User: My target is an HNH nuclease domain-containing protein from an unclassified Paenibacillus, possibly just one domain of it. The site combines helical surface with loops, and the binder is an 82-residue minibinder.

Target sequence: MKKSCKYCGRYHDVTVVCASKPPRKKLGNTAAERFRSTSAWKKKSIEIRTRDKGLCQWCLRIVPVRYSFDVEVHHIIKLEADITKALDNSNLITLCKEHHIQADAYEIPIKELQTIVKGMAV

Starting binder: MSKKEKIYLEQLKRIKNSLKFIKKFIKEIRKYSGSEKEVEDLIEAFKKAMLNNIDLLEKEGGKKEAKKLRKEAEKVFKELEQ

Computed backbone of the complex, before any changes:
Amino acid sequence: MKKSCKYCGRYHDVTVVCASKPPRKKLGNTAAERFRSTSAWKKKSIEIRTRDKGLCQWCLRIVPVRYSFDVEVHHIIKLEADITKALDNSNLITLCKEHHIQADAYEIPIKELQTIVKGMAV
Amino acid sequence: MSKKEKIYLEQLKRIKNSLKFIKKFIKEIRKYSGSEKEVEDLIEAFKKAMLNNIDLLEKEGGKKEAKKLRKEAEKVFKELEQ
């Protein structure tokens, strides 16, 4: 049986362990934490927030529409799952803190976020 | 306190905090943007979004709070446009 994978958004067999499934979080300093302090990430974060007009992109799709400015940039495929997508514009979306938490918990599905970013194409 | 009142107060708090985040972001984008047009367009979009949030608050019965927030927002956006 195949279904949409909550970790990568691809359609694959439910018996297959997804390669994008994040590893168990370990205590202490991580590569993800070091990456977020780099100048490359800080510049990319500004680029993405400018693309997204400084607004949470999930709030814009709820009814009634909500405008939230308390935002940060979210990795759709988590850094821990695939560091090679860390600076890919298609893997980055601006979310408010509330929806960032929900996306981290997979309560907002990866496929939904990917669809939003794909719709932003120039 | 009722559920409706709690939701209203959370919305009020979020709107009040929005100006801080707007100011912070515009300062950041000015540091990195090569286009003053881009900054001006963002400020205009933020004005519209902020006023829509305040209009929704006013329709939920917050006329006094909405009036205060409009005055505060006007001051902030004038400062950002300088």
């Amino acid at each position: 049986m195949k279904k949409s994978c909550k970790y990568c958004g691809r359609y694959h067999d439910v018996t297959v362990v997804c390669a994008s499934k994040p590893p168990r979080k370990k205590l202490g300093n991580t590569a993800a934490e070091r990456f977020r302090s780099t100048s490359a990430w800080k510049k990319k974060s500004i680029e993405i927030r400018t693309r997204d007009k400084g607004l949470c992109q999930w709030c814009l799709r709820i009814v009634p529409v909500r405008y939230s400015f308390d935002v940060e940039v979210h990795h759709i495929i988590k850094l821990e799952a695939d560091i090679t997508k860390a600076l890919d514009n298609s893997n980055l979306i601006t979310l408010c803190k509330e929806h960032h938490i929900q996306a981290d918990a997979y309560e907002i599905p990866i496929k939904e976020l990917q669809t939003i970013v794909k719709g932003m194409a120039v | 306190m009722s559920k409706k009142e709690k939701i209203y107060l959370e919305q009020l708090k979020r709107i009040k905090n929005s100006l801080k985040f707007i100011k912070k972001f515009i300062k950041e984008i000015r540091k990195y943007s090569g286009s003053e047009k881009e900054v001006e367009d963002l400020i205009e979009a933020f004005k519209k979004a902020m006023l829509n949030n305040i209009d929704l608050l006013e329709k939920e019965g917050g006329k006094k709070e909405a009036k205060k927030l409009r005055k505060e927002a006007e001051k902030v956006f004038k400062e950002l446009e300088q």

How do they meet?

Model: The binder's first two helices lie against target Ile46, Arg49, Thr50 and Glu98, all helical, and the target loop stretches Lys53 to Leu55 and Val65 to Asp70. Every structure and change in binding here comes from computation, not measurement. Each mutant is compared with the incumbent, the best design so far.

User: In binder helix 2, Ala49 rests against target Tyr67 and Phe69, and Asn52 against that same tyrosine. Does binding go down after Ala49Ser with Asn52Phe?

Model: Yes, predicted binding drops steeply. No reliable bound arrangement emerges, so there are no new contacts to interpret, and neither swap can be singled out.

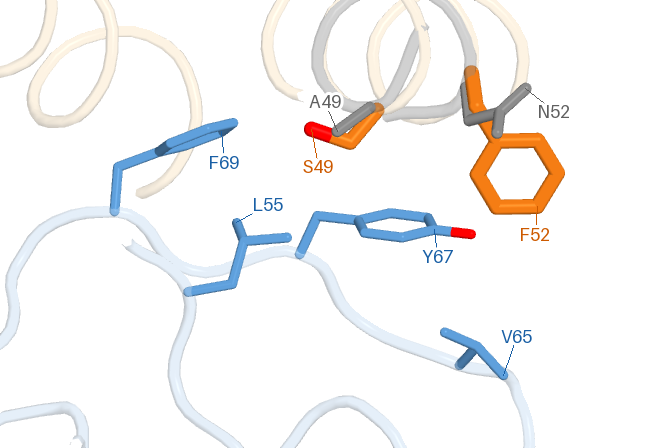
Ala49Ser and Asn52Phe overlaid on the earlier pose, with old side chains gray, new ones orange, and target Leu55, Val65, Tyr67 and Phe69 blue. Throughout, dashed lines are the polar contacts of just the one model drawn; some don't hold up in repeat predictions, and the text doesn't count them.

User: Binder Asn53, in helix 2, lies against target Tyr67 and hydrogen-bonds to its backbone. Does Asn53Thr bind more tightly or more loosely?

Model: Far more loosely, by prediction. Threonine still touches the tyrosine, but the hydrogen bond disappears and the binder shifts. Its shorter, branched side chain probably cannot reach the target backbone.

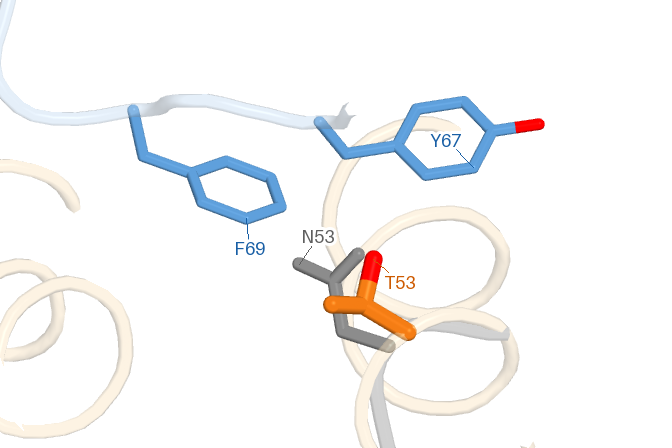
Asn53Thr beside target Tyr67 and Phe69.

User: What happens to affinity when Asn53Met replaces that same hydrogen-bonding asparagine?

Model: Predicted affinity falls. Methionine keeps contact with target Tyr67 without the backbone bond, and binder Arg14 loses its salt bridge to target Glu98. Hydrophobic contact seems a poor substitute for a well-placed amide.

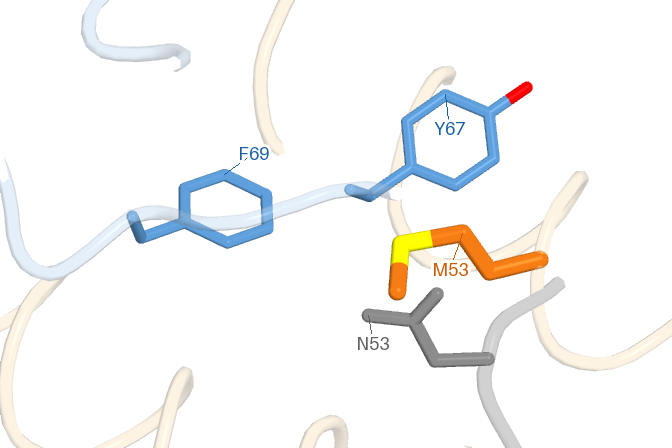
Asn53Met beside target Tyr67 and Phe69.

User: Binder Arg14, in helix 1, pairs with target Glu98 but sits near the similarly charged target Arg66. Evaluate the effect of Arg14Gly.

Model: Computed affinity decreases sharply, and the binder has no dependable placement. Glycine cannot form the salt bridge and tends to destabilize helices, so either effect could contribute.

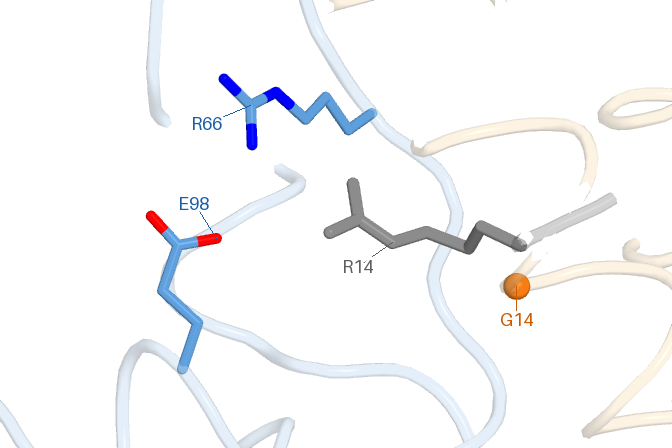
Arg14Gly with target Arg66 and Glu98.

User: In binder helix 1, Gln11 grazes target Arg66, and Glu28 forms a salt bridge with target Arg49. Say we introduce Gln11Ser and Glu28Leu. Gain, loss or no real change?

Model: No real change is predicted. Serine makes no lasting contact, and leucine only brushes target Arg49. That salt bridge appears dispensable, perhaps because water competes for its charges.

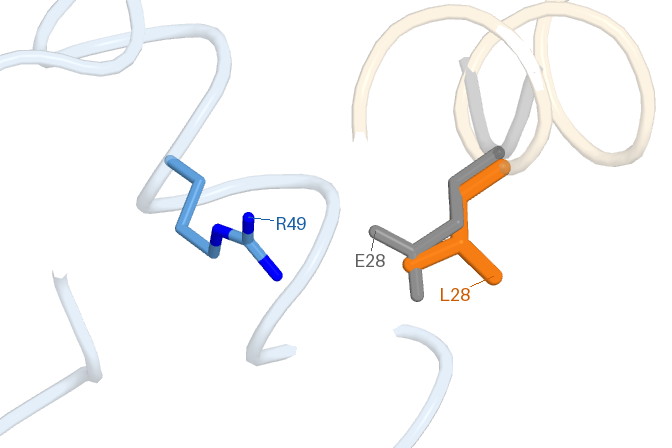
Glu28Leu beside target Arg49.

User: Binder Leu56, in helix 2, just reaches target Val65. Is Leu56Ile an upgrade or a downgrade?

Model: Neither, a sideways move in predicted binding, so the starting design remains the incumbent. Some contacts change elsewhere, but isoleucine meets the valine just as lightly, suggesting a peripheral position.

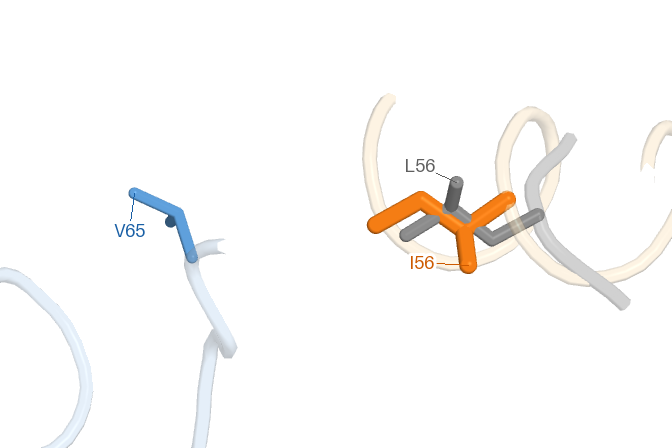
Leu56Ile beside target Val65.

User: Binder Asn52 leans on target Tyr67. Does binding go down after Asn52His?

Model: No, predicted binding goes up greatly, and this mutant becomes the incumbent. Histidine keeps the tyrosine contact and hydrogen-bonds to the backbone of target Val65. Its ring probably suits this loop by offering both a flat surface and polar nitrogens. Elsewhere, binder Gln11, Phe46 and Met50 gain contacts with target Arg66, Leu55 and Phe69, respectively.

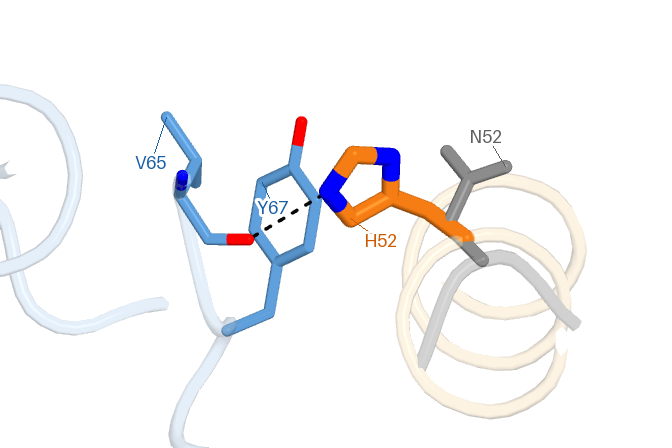
Asn52His with target Val65 and Tyr67.

User: In binder helix 1, Phe21 covers target Phe69 and Asp70, while Tyr32 meets target Ile46. Does Phe21Asn with Tyr32Trp bind more tightly or more loosely than the incumbent?

Model: More loosely, as modelled. Both new residues keep those partners, but binder Met50 leaves target Phe69. Asparagine may cover the target ring less well, though the swaps are not separated here.

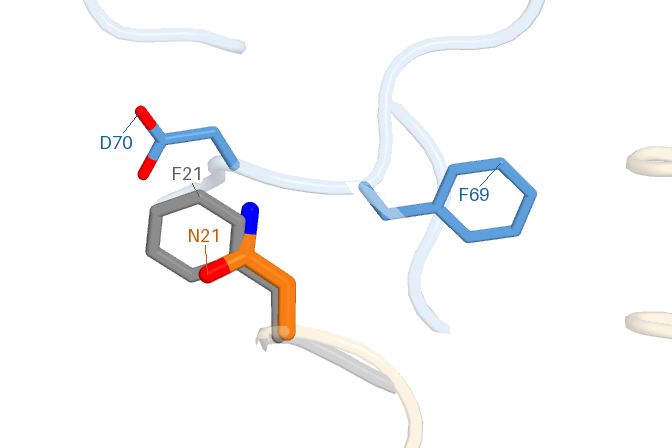
Phe21Asn with target Phe69 and Asp70.

User: Binder Tyr32 touches target Ile46, and binder Glu38, in helix 2, touches target Thr50. What happens to affinity with Tyr32Trp and Glu38Val?

Model: Predicted affinity holds steady. Tryptophan spans target Ile46 and Glu47, while valine scarcely reaches the threonine. Tryptophan being tolerated here points toward Phe21Asn as the previous mutant's problem, without proving it.

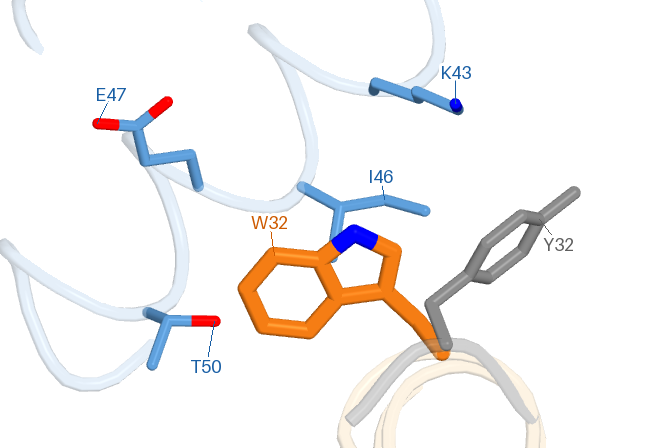
Tyr32Trp among target Lys43, Ile46, Glu47 and Thr50.

User: Binder Phe21 contacts target Phe69 and Asp70, and binder Ala49 now nestles against target Leu55, Tyr67 and Phe69. With Phe21Arg and Ala49Ser, is it gain, loss or no real change?

Model: A predicted loss. Arginine forms a salt bridge with target Asp70 and a hydrogen bond to the backbone of target Val71, but leaves target Phe69. Serine loses target Leu55, as does binder Phe46. The new polar bonds apparently fail to repay the lost hydrophobic packing.

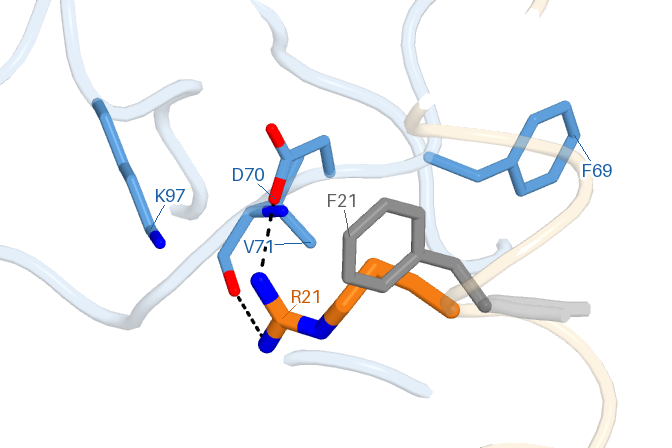
Phe21Arg with target Phe69, Asp70, Val71 and Lys97.

User: In binder helix 2, Phe46 sits against target Lys53, Gly54, Leu55 and Phe69, and Glu60 pairs with target Arg66. Is Phe46Tyr with Glu60Met an upgrade or a downgrade?

Model: An upgrade in predicted binding, so both swaps join His52 in the incumbent. Tyrosine retains target Leu55 and Phe69 and hydrogen-bonds to the backbone of target Lys53. Methionine has no stable partner, while binder His52 adds packing against target Val65. The new hydroxyl is a plausible cause, but neither swap is tested alone.

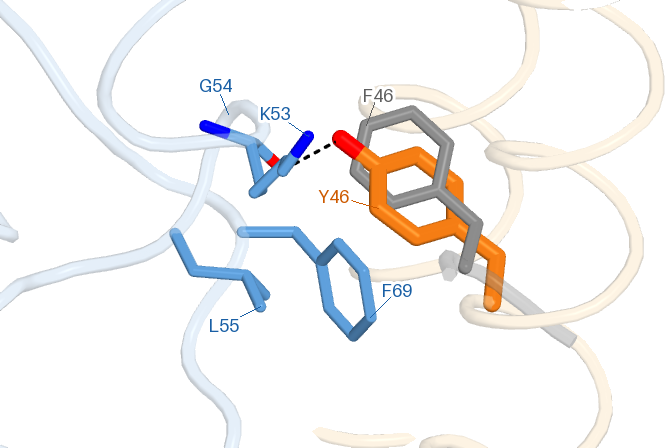
Phe46Tyr among target Lys53, Gly54, Leu55 and Phe69.

User: Binder Ile22, in helix 1, presses on target Phe69, while binder Glu40, in helix 2, has no lasting target contact. Does binding go down after Ile22Val with Glu40Gln?

Model: Yes, the predicted drop is large. Valine still touches the ring and glutamine stays unengaged, but binder Tyr46 and His52 both lose their bonds to the target backbone. The smaller valine may alter how the binder seats, although Glu40Gln could also contribute.

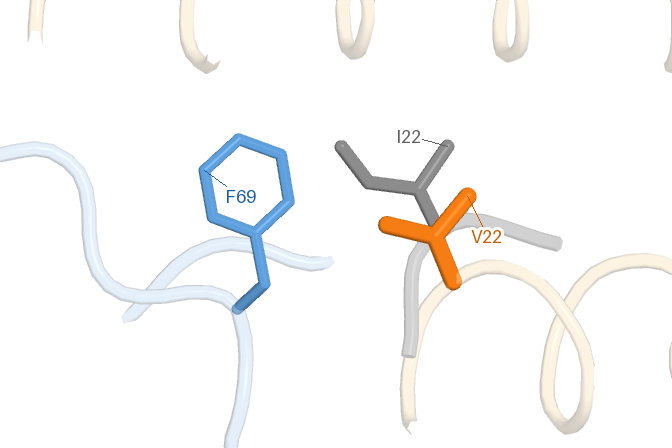
Ile22Val beside target Phe69.

User: Binder Leu9, in helix 1, makes no regular contact with the target. Does Leu9Ile bind more tightly or more loosely?

Model: Neither, it is expected to bind about as well. Isoleucine also stays off the target, which probably explains the indifference.

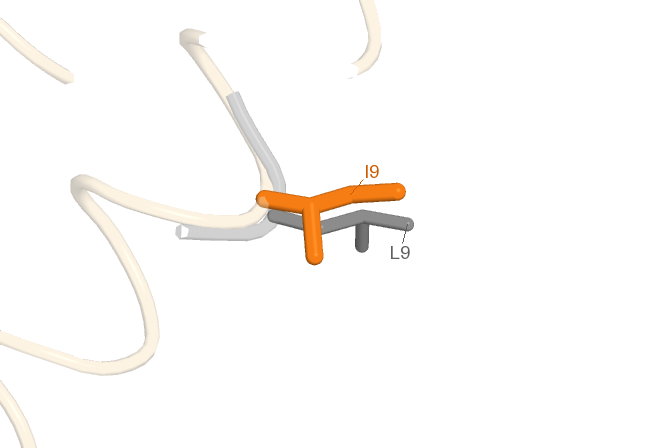
Leu9Ile, with no target residue near enough to draw.

User: Binder His52 and Asn53 hydrogen-bond to the backbones of target Val65 and Tyr67, respectively. What happens to affinity with His52Val and Asn53Met?

Model: Computed affinity falls a long way. Both replacements touch target Tyr67, but neither side chain supplies those bonds, and binder Tyr46 loses target Leu55. This loop seems to need polar partners as well as packing.

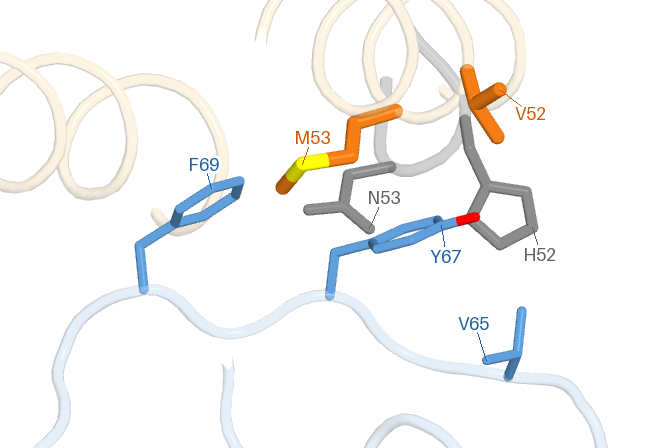
His52Val and Asn53Met with target Val65, Tyr67 and Phe69.

User: Binder Ser2, in a loop, and Glu44, in helix 2, both lack persistent target contacts. Evaluate Ser2Thr with Glu44Asp.

Model: There is no discernible effect on predicted affinity. Neither new residue engages the target, which fits conservative swaps outside the interface.

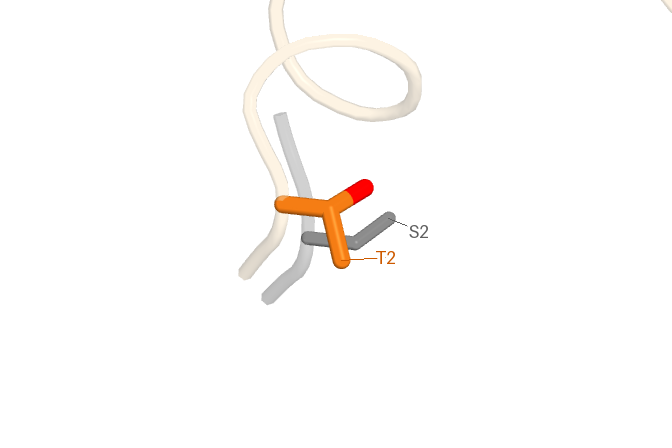
Ser2Thr, with the old binder overlaid on the new pose and no target residue near enough to draw.

User: Binder Phe21 and Ile22 share target Phe69, and the former also meets target Asp70. Say we introduce Phe21Tyr and Ile22Thr. Gain, loss or no real change?

Model: A large predicted loss. Tyrosine keeps target Asp70 and hydrogen-bonds to target Lys97, but abandons target Phe69, which threonine only skims. Binder Tyr46 also loses its backbone bond. Together, the swaps probably strip too much hydrophobic cover from the target ring.

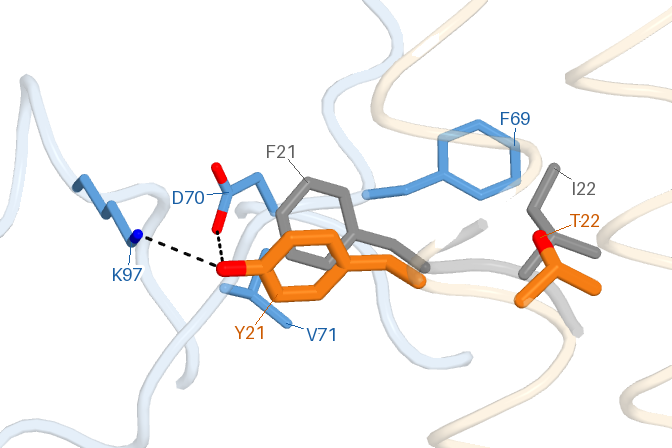
Phe21Tyr and Ile22Thr with target Phe69, Asp70, Val71 and Lys97.

User: In binder helix 1, Phe21 rests on target Phe69 and Asp70, and Ile29 now only grazes target Thr50. Is Phe21Lys with Ile29Val an upgrade or a downgrade?

Model: A downgrade in modelled binding. Lysine keeps both partners and adds a salt bridge to the aspartate, while valine still grazes the threonine. However, binder His52 loses its backbone bond and binder Arg14 its salt bridge, which may outweigh the new charge pair.

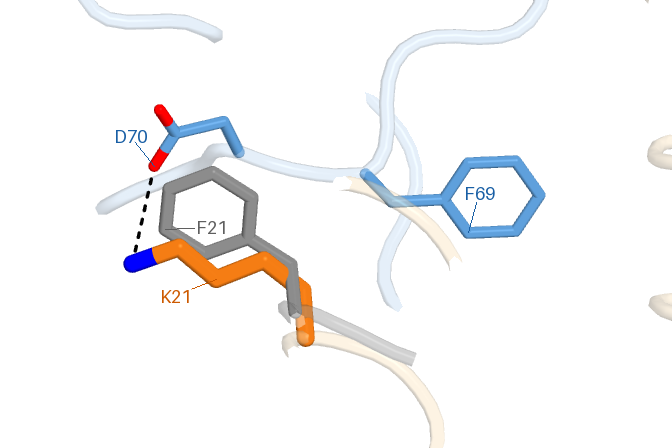
Phe21Lys with target Phe69 and Asp70.

User: In binder helix 2, Lys48 has no consistent target partner, and Asn53 bonds to the backbone of target Tyr67. Does binding go down after Lys48His with Asn53Thr?

Model: Yes, predicted binding goes down sharply. Histidine stays unengaged, threonine only brushes target Tyr67 and Phe69, and binder Tyr46 loses its backbone bond too. Asn53Thr is the likelier cause, given its earlier effect alone.

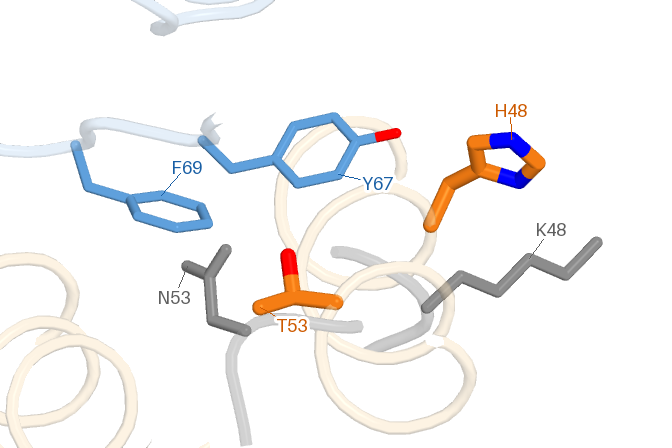
Lys48His and Asn53Thr with target Tyr67 and Phe69.

User: Which design is best overall?

Model: The incumbent carrying Phe46Tyr, Asn52His and Glu60Met. It is predicted to bind far better than the start, with a confidently modelled interface.

Its sequence: MSKKEKIYLEQLKRIKNSLKFIKKFIKEIRKYSGSEKEVEDLIEAYKKAMLHNIDLLEKMGGKKEAKKLRKEAEKVFKELEQ

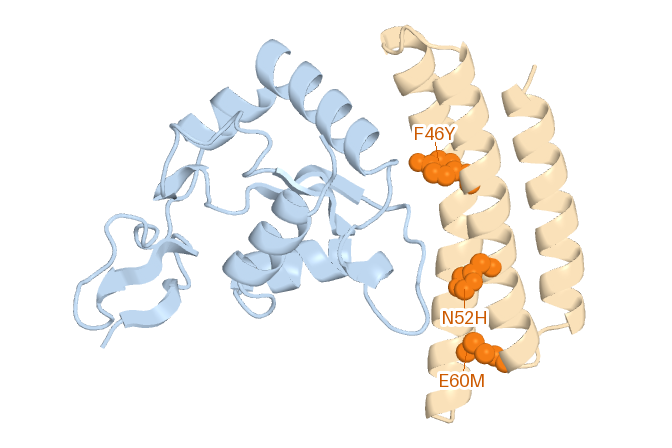
The whole final complex, with the target pale blue, the binder pale orange, and the side chains changed by Phe46Tyr, Asn52His and Glu60Met as orange spheres.

User: What does this target want from a binder?

Model: The predictions favor side chains that pack against its loops while hydrogen-bonding to their backbone. On binder helix 2, that means tyrosine at 46 for target Lys53, histidine at 52 for target Val65, and asparagine at 53 for target Tyr67. On binder helix 1, they favor hydrophobic Phe21 and Ile22 around target Phe69, and arginine over glycine at 14, facing target Glu98.

They argue against trading those backbone bonds for hydrophobic contact alone. Judging from paired swaps, they also disfavor polar or charged residues at binder position 21, smaller ones at 22, and serine in place of Ala49. Binder positions 28, 32, 38 and 56 appear more forgiving, though the mutants that change them bring no predicted gain.